Student: The target is a flavodoxin-like domain-containing protein from Thermoprotei, possibly just one domain of it: MPKLKKIILVTATHHPYHNLWSKLAEEIASKHNVELEVKHEDYVFLIEHGDTDEYGMAWVPQILAEFDDGTIKVLLSQLPLNEALQPDAEKAIEIMTEKIKKYEGKS

The starting binder is a nanobody: EVQLVESGGGLVQPGGSLTLSCAASGFTISDYIMAWYRQAPGKKRELVAFILSSGESYYMDSVKGRFTISRDNAKNSVYLQMNSLRAEDTAVYYCAAFDPFGTPLSWGQGTLVTVSS

Where do they meet?

Tutor: The site spans target helix residues Tyr43, Val44 and Ile47, and loops that include His14 to Pro16 and Tyr55 to Val60. The binder's CDR2 covers the helix, CDR3 reaches the loops, and framework residues meet target Tyr55. Numbering is sequential along each chain, with no antibody scheme. All structures and binding effects here are computed rather than measured.

Student: What does the binder edit Tyr58→Asn do?

Tutor: Predicted affinity decreases. In CDR2, tyrosine rests against target Val44 and Ile47, while the shorter asparagine reaches only Val44. Binder Phe101 and Gly102 also lose their backbone hydrogen bonds to target Tyr43. The starting sequence remains the working design, on which each step builds.

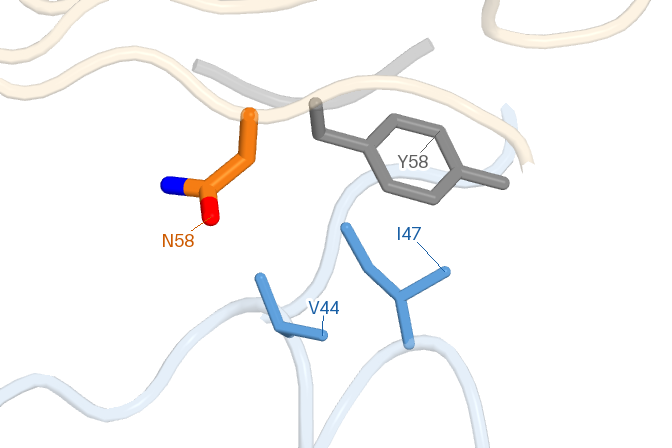
Tyr58→Asn, with the old side chain gray, the new one orange, and target Val44 and Ile47 blue. The close-ups each come from a single predicted structure, whose polar contacts are dashed; a bond that most other predictions lack is treated as absent in the text.

Student: And Ile33→Phe/Pro100→Ile?

Tutor: Predicted affinity decreases sharply, and no reliable pose emerges. Ile33 in CDR1 normally touches target Tyr43 and Met57, and the Pro100 backbone in CDR3 hydrogen-bonds to that tyrosine. Added bulk or lost loop rigidity could be responsible.

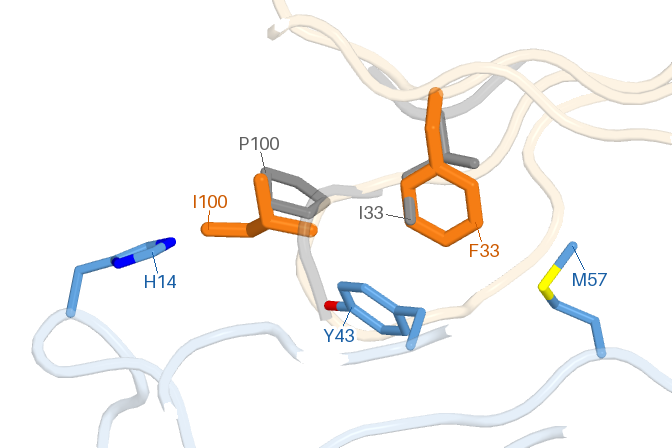
Ile33→Phe/Pro100→Ile near target His14, Tyr43 and Met57.

Student: What about Phe101→Asn?

Tutor: There is a large decrease in predicted affinity, with the binder's placement uncertain. This CDR3 ring nestles among target Ala12, His14, His15, Pro16 and Val60, a space that small, polar asparagine probably cannot fill.

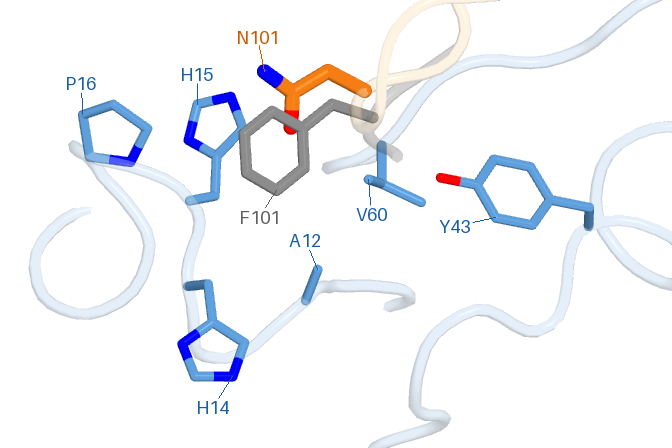
Phe101→Asn among target Ala12, His14, His15, Pro16, Tyr43 and Val60.

Student: Next door, Gly102→Thr?

Tutor: Predicted affinity decreases steeply. Glycine's backbone hydrogen-bonds to target Tyr43, and a branched side chain may crowd that close approach, though there is no trustworthy pose to check.

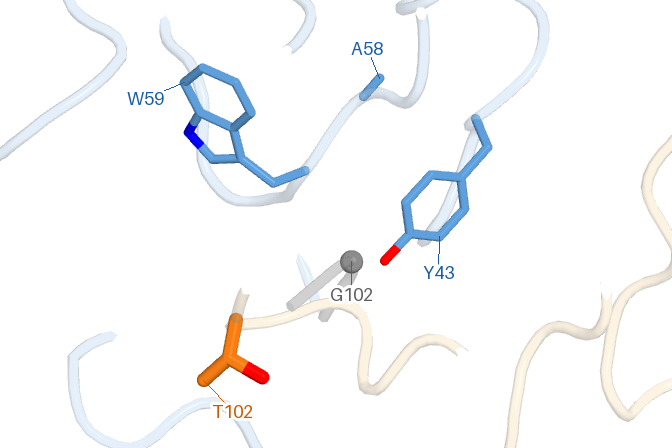
Gly102→Thr laid onto the earlier design's pose, beside target Tyr43, Ala58 and Trp59.

Student: How does Phe50→Thr fare?

Tutor: It decreases predicted affinity. The CDR2 ring spans target Tyr43, Ile47 and Met57, whereas threonine only grazes the last two, probably burying less hydrophobic surface. Binder Glu56 also comes near target Asp42, a like charge.

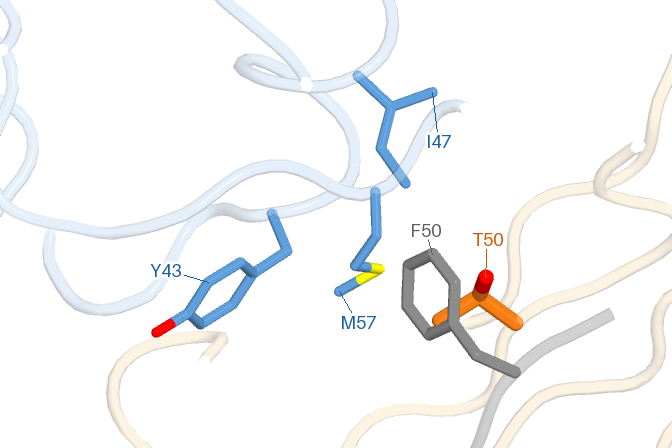
Phe50→Thr facing target Tyr43, Ile47 and Met57.

Student: What happens with Tyr32→Leu/Phe101→Trp?

Tutor: Predicted affinity increases, and both edits enter the working design. Tryptophan retains packing against target His14, His15, Pro16 and Val60, keeps the backbone bond with Val60, and adds a hydrogen bond to His14, plausibly through its ring NH. Contact with target Ala12 goes, as do the bonds from binder positions 101 and 102 to target Tyr43. Position 32 in CDR1 has no lasting target contact either way, so tryptophan is the likelier contributor, but this step doesn't isolate it.

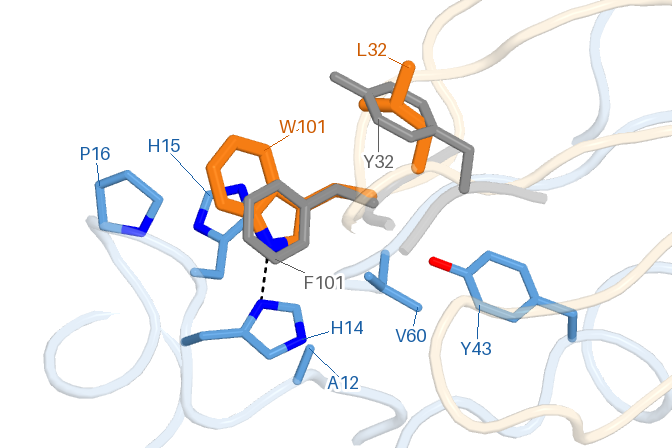
Tyr32→Leu/Phe101→Trp with target Ala12, His14, His15, Pro16, Tyr43 and Val60.

Student: And Tyr58→Asn on this background?

Tutor: This time predicted affinity increases, so Asn58 is kept. It again retains target Val44 and gives up Ile47, which doesn't explain a gain. Perhaps the edit costs less because the two backbone bonds it disrupted earlier are already absent. An edit's effect can depend on the surrounding sequence.

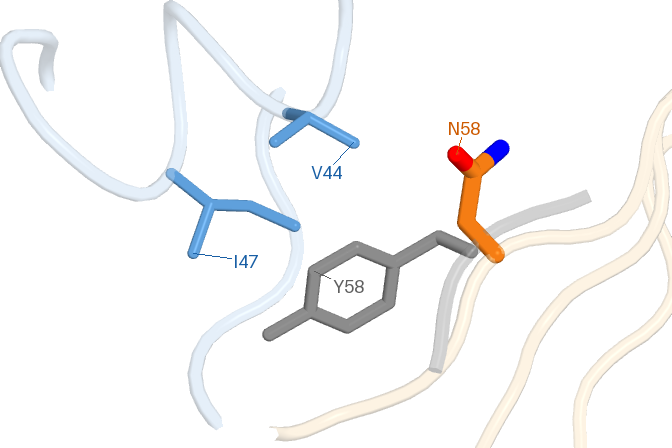
Tyr58→Asn beside target Val44 and Ile47.

Student: What of Ile33→Val/Gly102→Lys?

Tutor: Predicted affinity decreases greatly, leaving no dependable pose. Valine shortens a side chain that touches target Tyr43. Lysine brings length and charge where glycine skims target Tyr43, Met57, Ala58 and Trp59. Crowding would fit the threonine result at 102, but either edit could contribute.

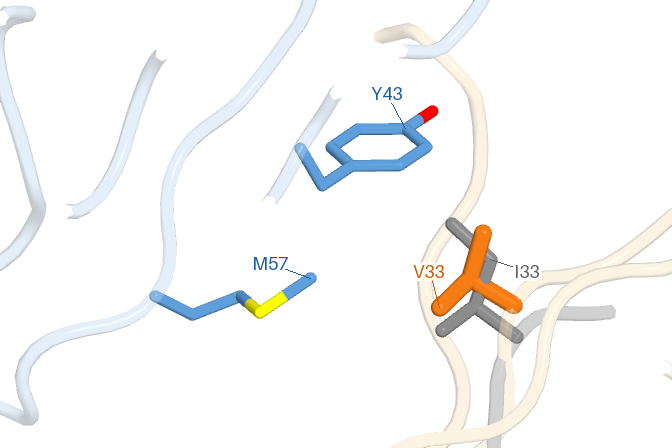
Ile33→Val near target Tyr43 and Met57.

Student: Then Phe50→Trp?

Tutor: A large decrease in predicted affinity follows. The bigger ring adds target Val44 to its partners, and binder Leu52 gains target Glu41, but binder Pro100 loses its backbone bond to target Tyr43. The bulk may shift how the binder sits; more contacts need not mean a better fit.

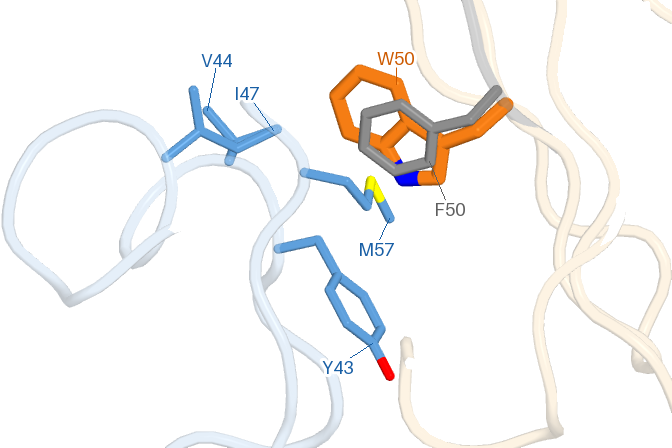
Phe50→Trp against target Tyr43, Val44, Ile47 and Met57.

Student: How about Asn58→Leu/Phe98→Met?

Tutor: Predicted affinity decreases sharply. Position 58 still touches target Val44, and 98, in CDR3, still touches target Met57. Binder Trp101 trades its hydrogen bond to target His14 for a backbone bond to Tyr43, while binder Leu47 gains a backbone bond with target Tyr55. This step alone cannot apportion the loss.

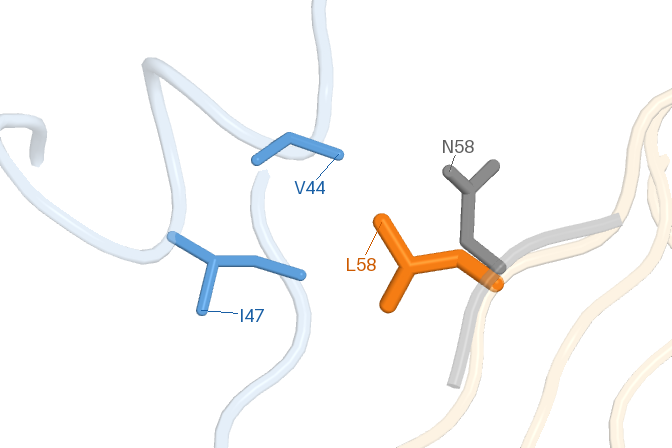
Asn58→Leu beside target Val44 and Ile47.

Student: And Asn58→Asp?

Tutor: That decreases predicted affinity greatly. Contact with target Val44 persists, but binder Phe50 loses target Met57. Aspartate is about the size of asparagine, so the likely cost is its charge beside a hydrophobic patch.

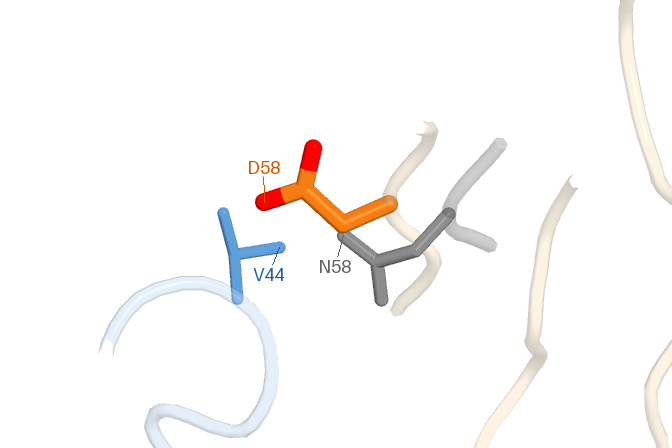
Asn58→Asp next to target Val44.

Student: What comes of Phe50→Met/Trp101→Ser?

Tutor: Predicted affinity decreases steeply, and the binder cannot be placed with confidence. Two aromatic rings disappear together, one from the target helix and one from the target's His14 loop. Flexible methionine and tiny serine probably cannot replace that packing.

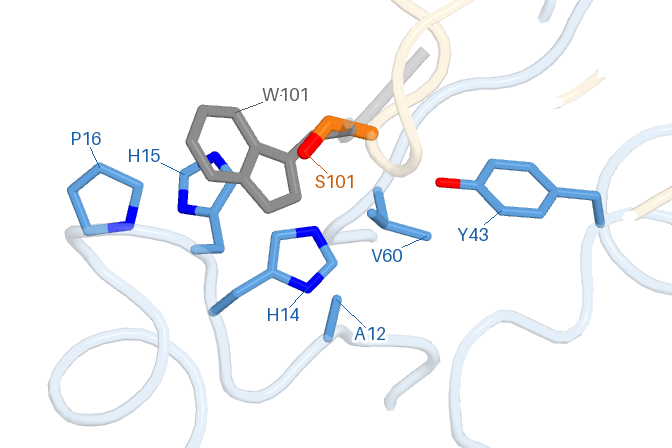
Trp101→Ser among target Ala12, His14, His15, Pro16, Tyr43 and Val60.

Student: What does Phe98→Met do alone?

Tutor: It causes a large decrease in predicted affinity. Both side chains touch target Met57, so the contacts don't explain it, although a flat aromatic ring often suits a methionine partner. This edit could account for the earlier paired loss, leaving the effect of binder Leu58 unresolved.

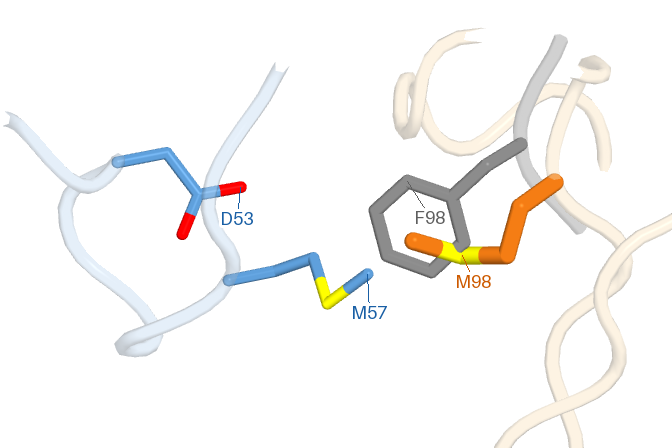
Phe98→Met near target Asp53 and Met57.

Student: And Pro104→Leu?

Tutor: Predicted affinity increases, and Leu104 joins the working design. Either residue at this CDR3 position only brushes target Asp53, so contacts offer no explanation. Replacing proline may let the loop settle more comfortably.

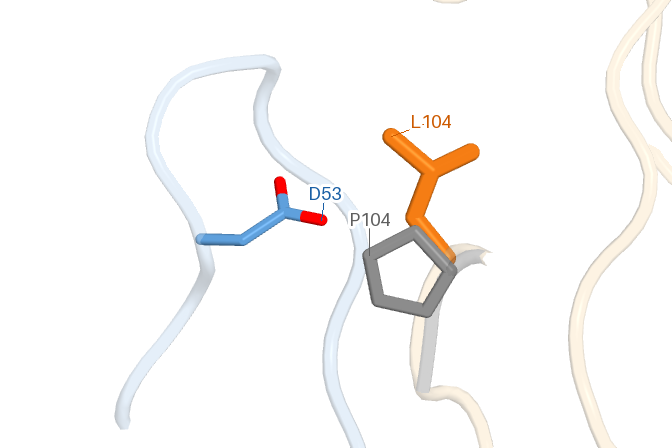
Pro104→Leu beside target Asp53.

Student: What about Trp101→Phe/Gly102→Val?

Tutor: Predicted affinity decreases greatly. Valine presses against target Tyr43, Met57 and Trp59, while phenylalanine holds only His15 and Pro16, losing His14 and Val60. Binder Pro100 loses its bond to target Tyr43, and binder Arg45 leaves target Tyr55. Since phenylalanine makes fuller contact in the starting design, valine may be wedging the loop away.

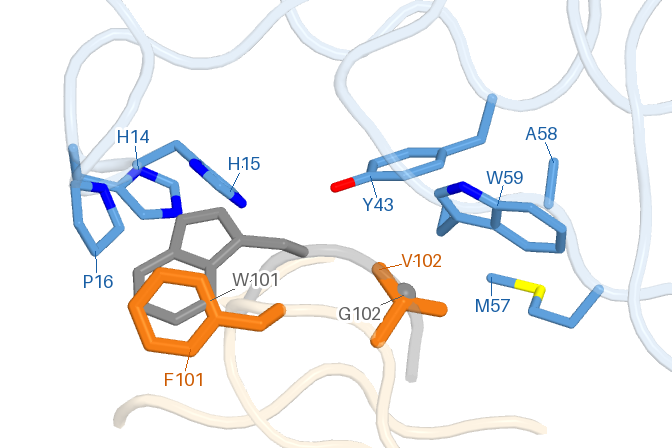
Trp101→Phe/Gly102→Val with target His14, His15, Pro16, Tyr43, Met57, Ala58 and Trp59.

Student: How does Pro100→His turn out?

Tutor: The decrease in predicted affinity is large. Histidine keeps the backbone bond to target Tyr43 and adds contact with His14, so the contacts don't account for it. Proline's rigidity may help position binder Trp101.

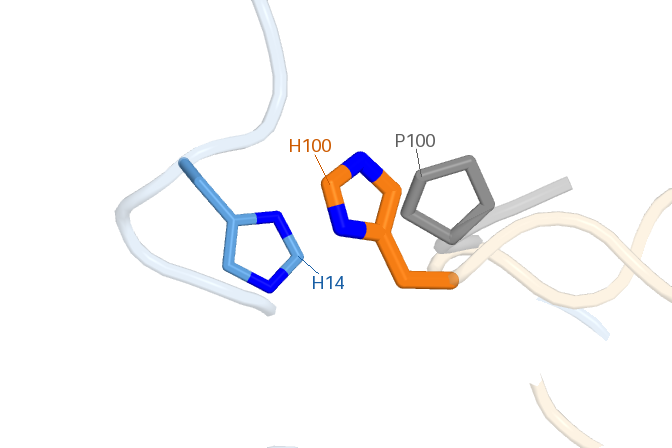
Pro100→His next to target His14.

Student: And Ile33→Tyr/Pro100→Asn?

Tutor: Predicted affinity decreases. Tyrosine keeps the packing against target Tyr43 and adds hydrogen bonds to it and Glu41. Asparagine touches target His14, and its backbone bond moves there from Tyr43. Meanwhile binder Trp101 loses its hydrogen bond to target His14 and its packing against Val60, which may outweigh those gains.

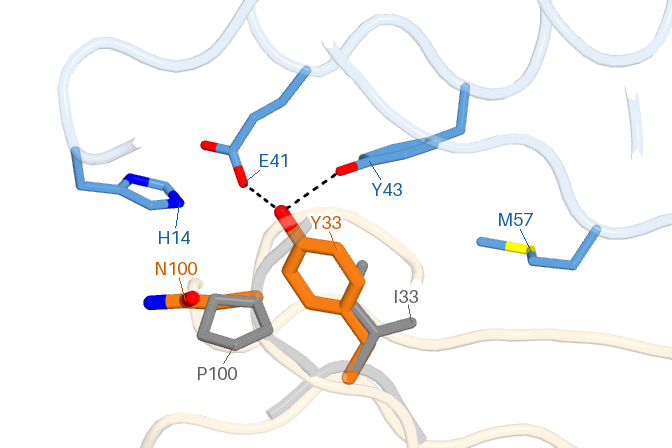
Ile33→Tyr/Pro100→Asn near target His14, Glu41, Tyr43 and Met57.

Student: Which design is best overall?

Tutor: The one carrying Tyr32→Leu/Tyr58→Asn/Phe101→Trp/Pro104→Leu, with a confidently modelled interface and a large increase in predicted affinity over the start: EVQLVESGGGLVQPGGSLTLSCAASGFTISDLIMAWYRQAPGKKRELVAFILSSGESNYMDSVKGRFTISRDNAKNSVYLQMNSLRAEDTAVYYCAAFDPWGTLLSWGQGTLVTVSS

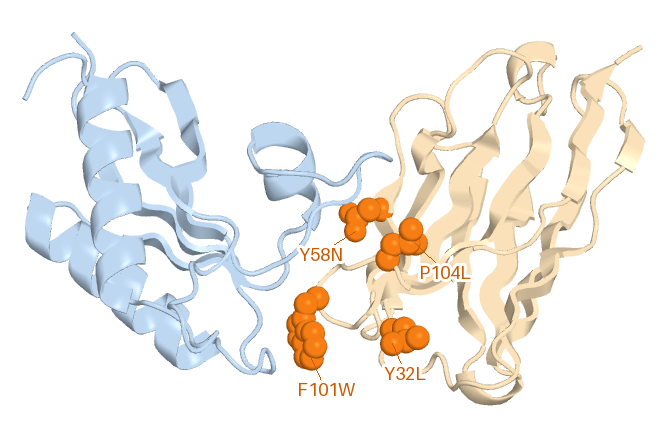
The whole final complex, with the target pale blue, the binder pale orange, and side chains that differ from the start as orange spheres.

Student: So what does this target want from a binder?

Tutor: The predictions favor three aromatic side chains: binder Trp101 against target His14, His15, Pro16 and Val60; binder Phe50 across target Tyr43, Ile47 and Met57; and binder Phe98 on target Met57. They favor rigid Pro100 and minimal Gly102 flanking the tryptophan and, in that setting, neutral Asn58 and Leu104. Binder Ile33 and Leu52 also rest on target Tyr43, and binder Tyr37, Arg45 and Trp107 on target Tyr55, though no step isolates their contributions.

The predictions argue against small polar residues at binder positions 50 and 101, a larger ring at 50, methionine at 98, negative charge at 58, and bulk at 102. Extra contacts are a poor trade in these models when they disturb CDR3's hold on the target.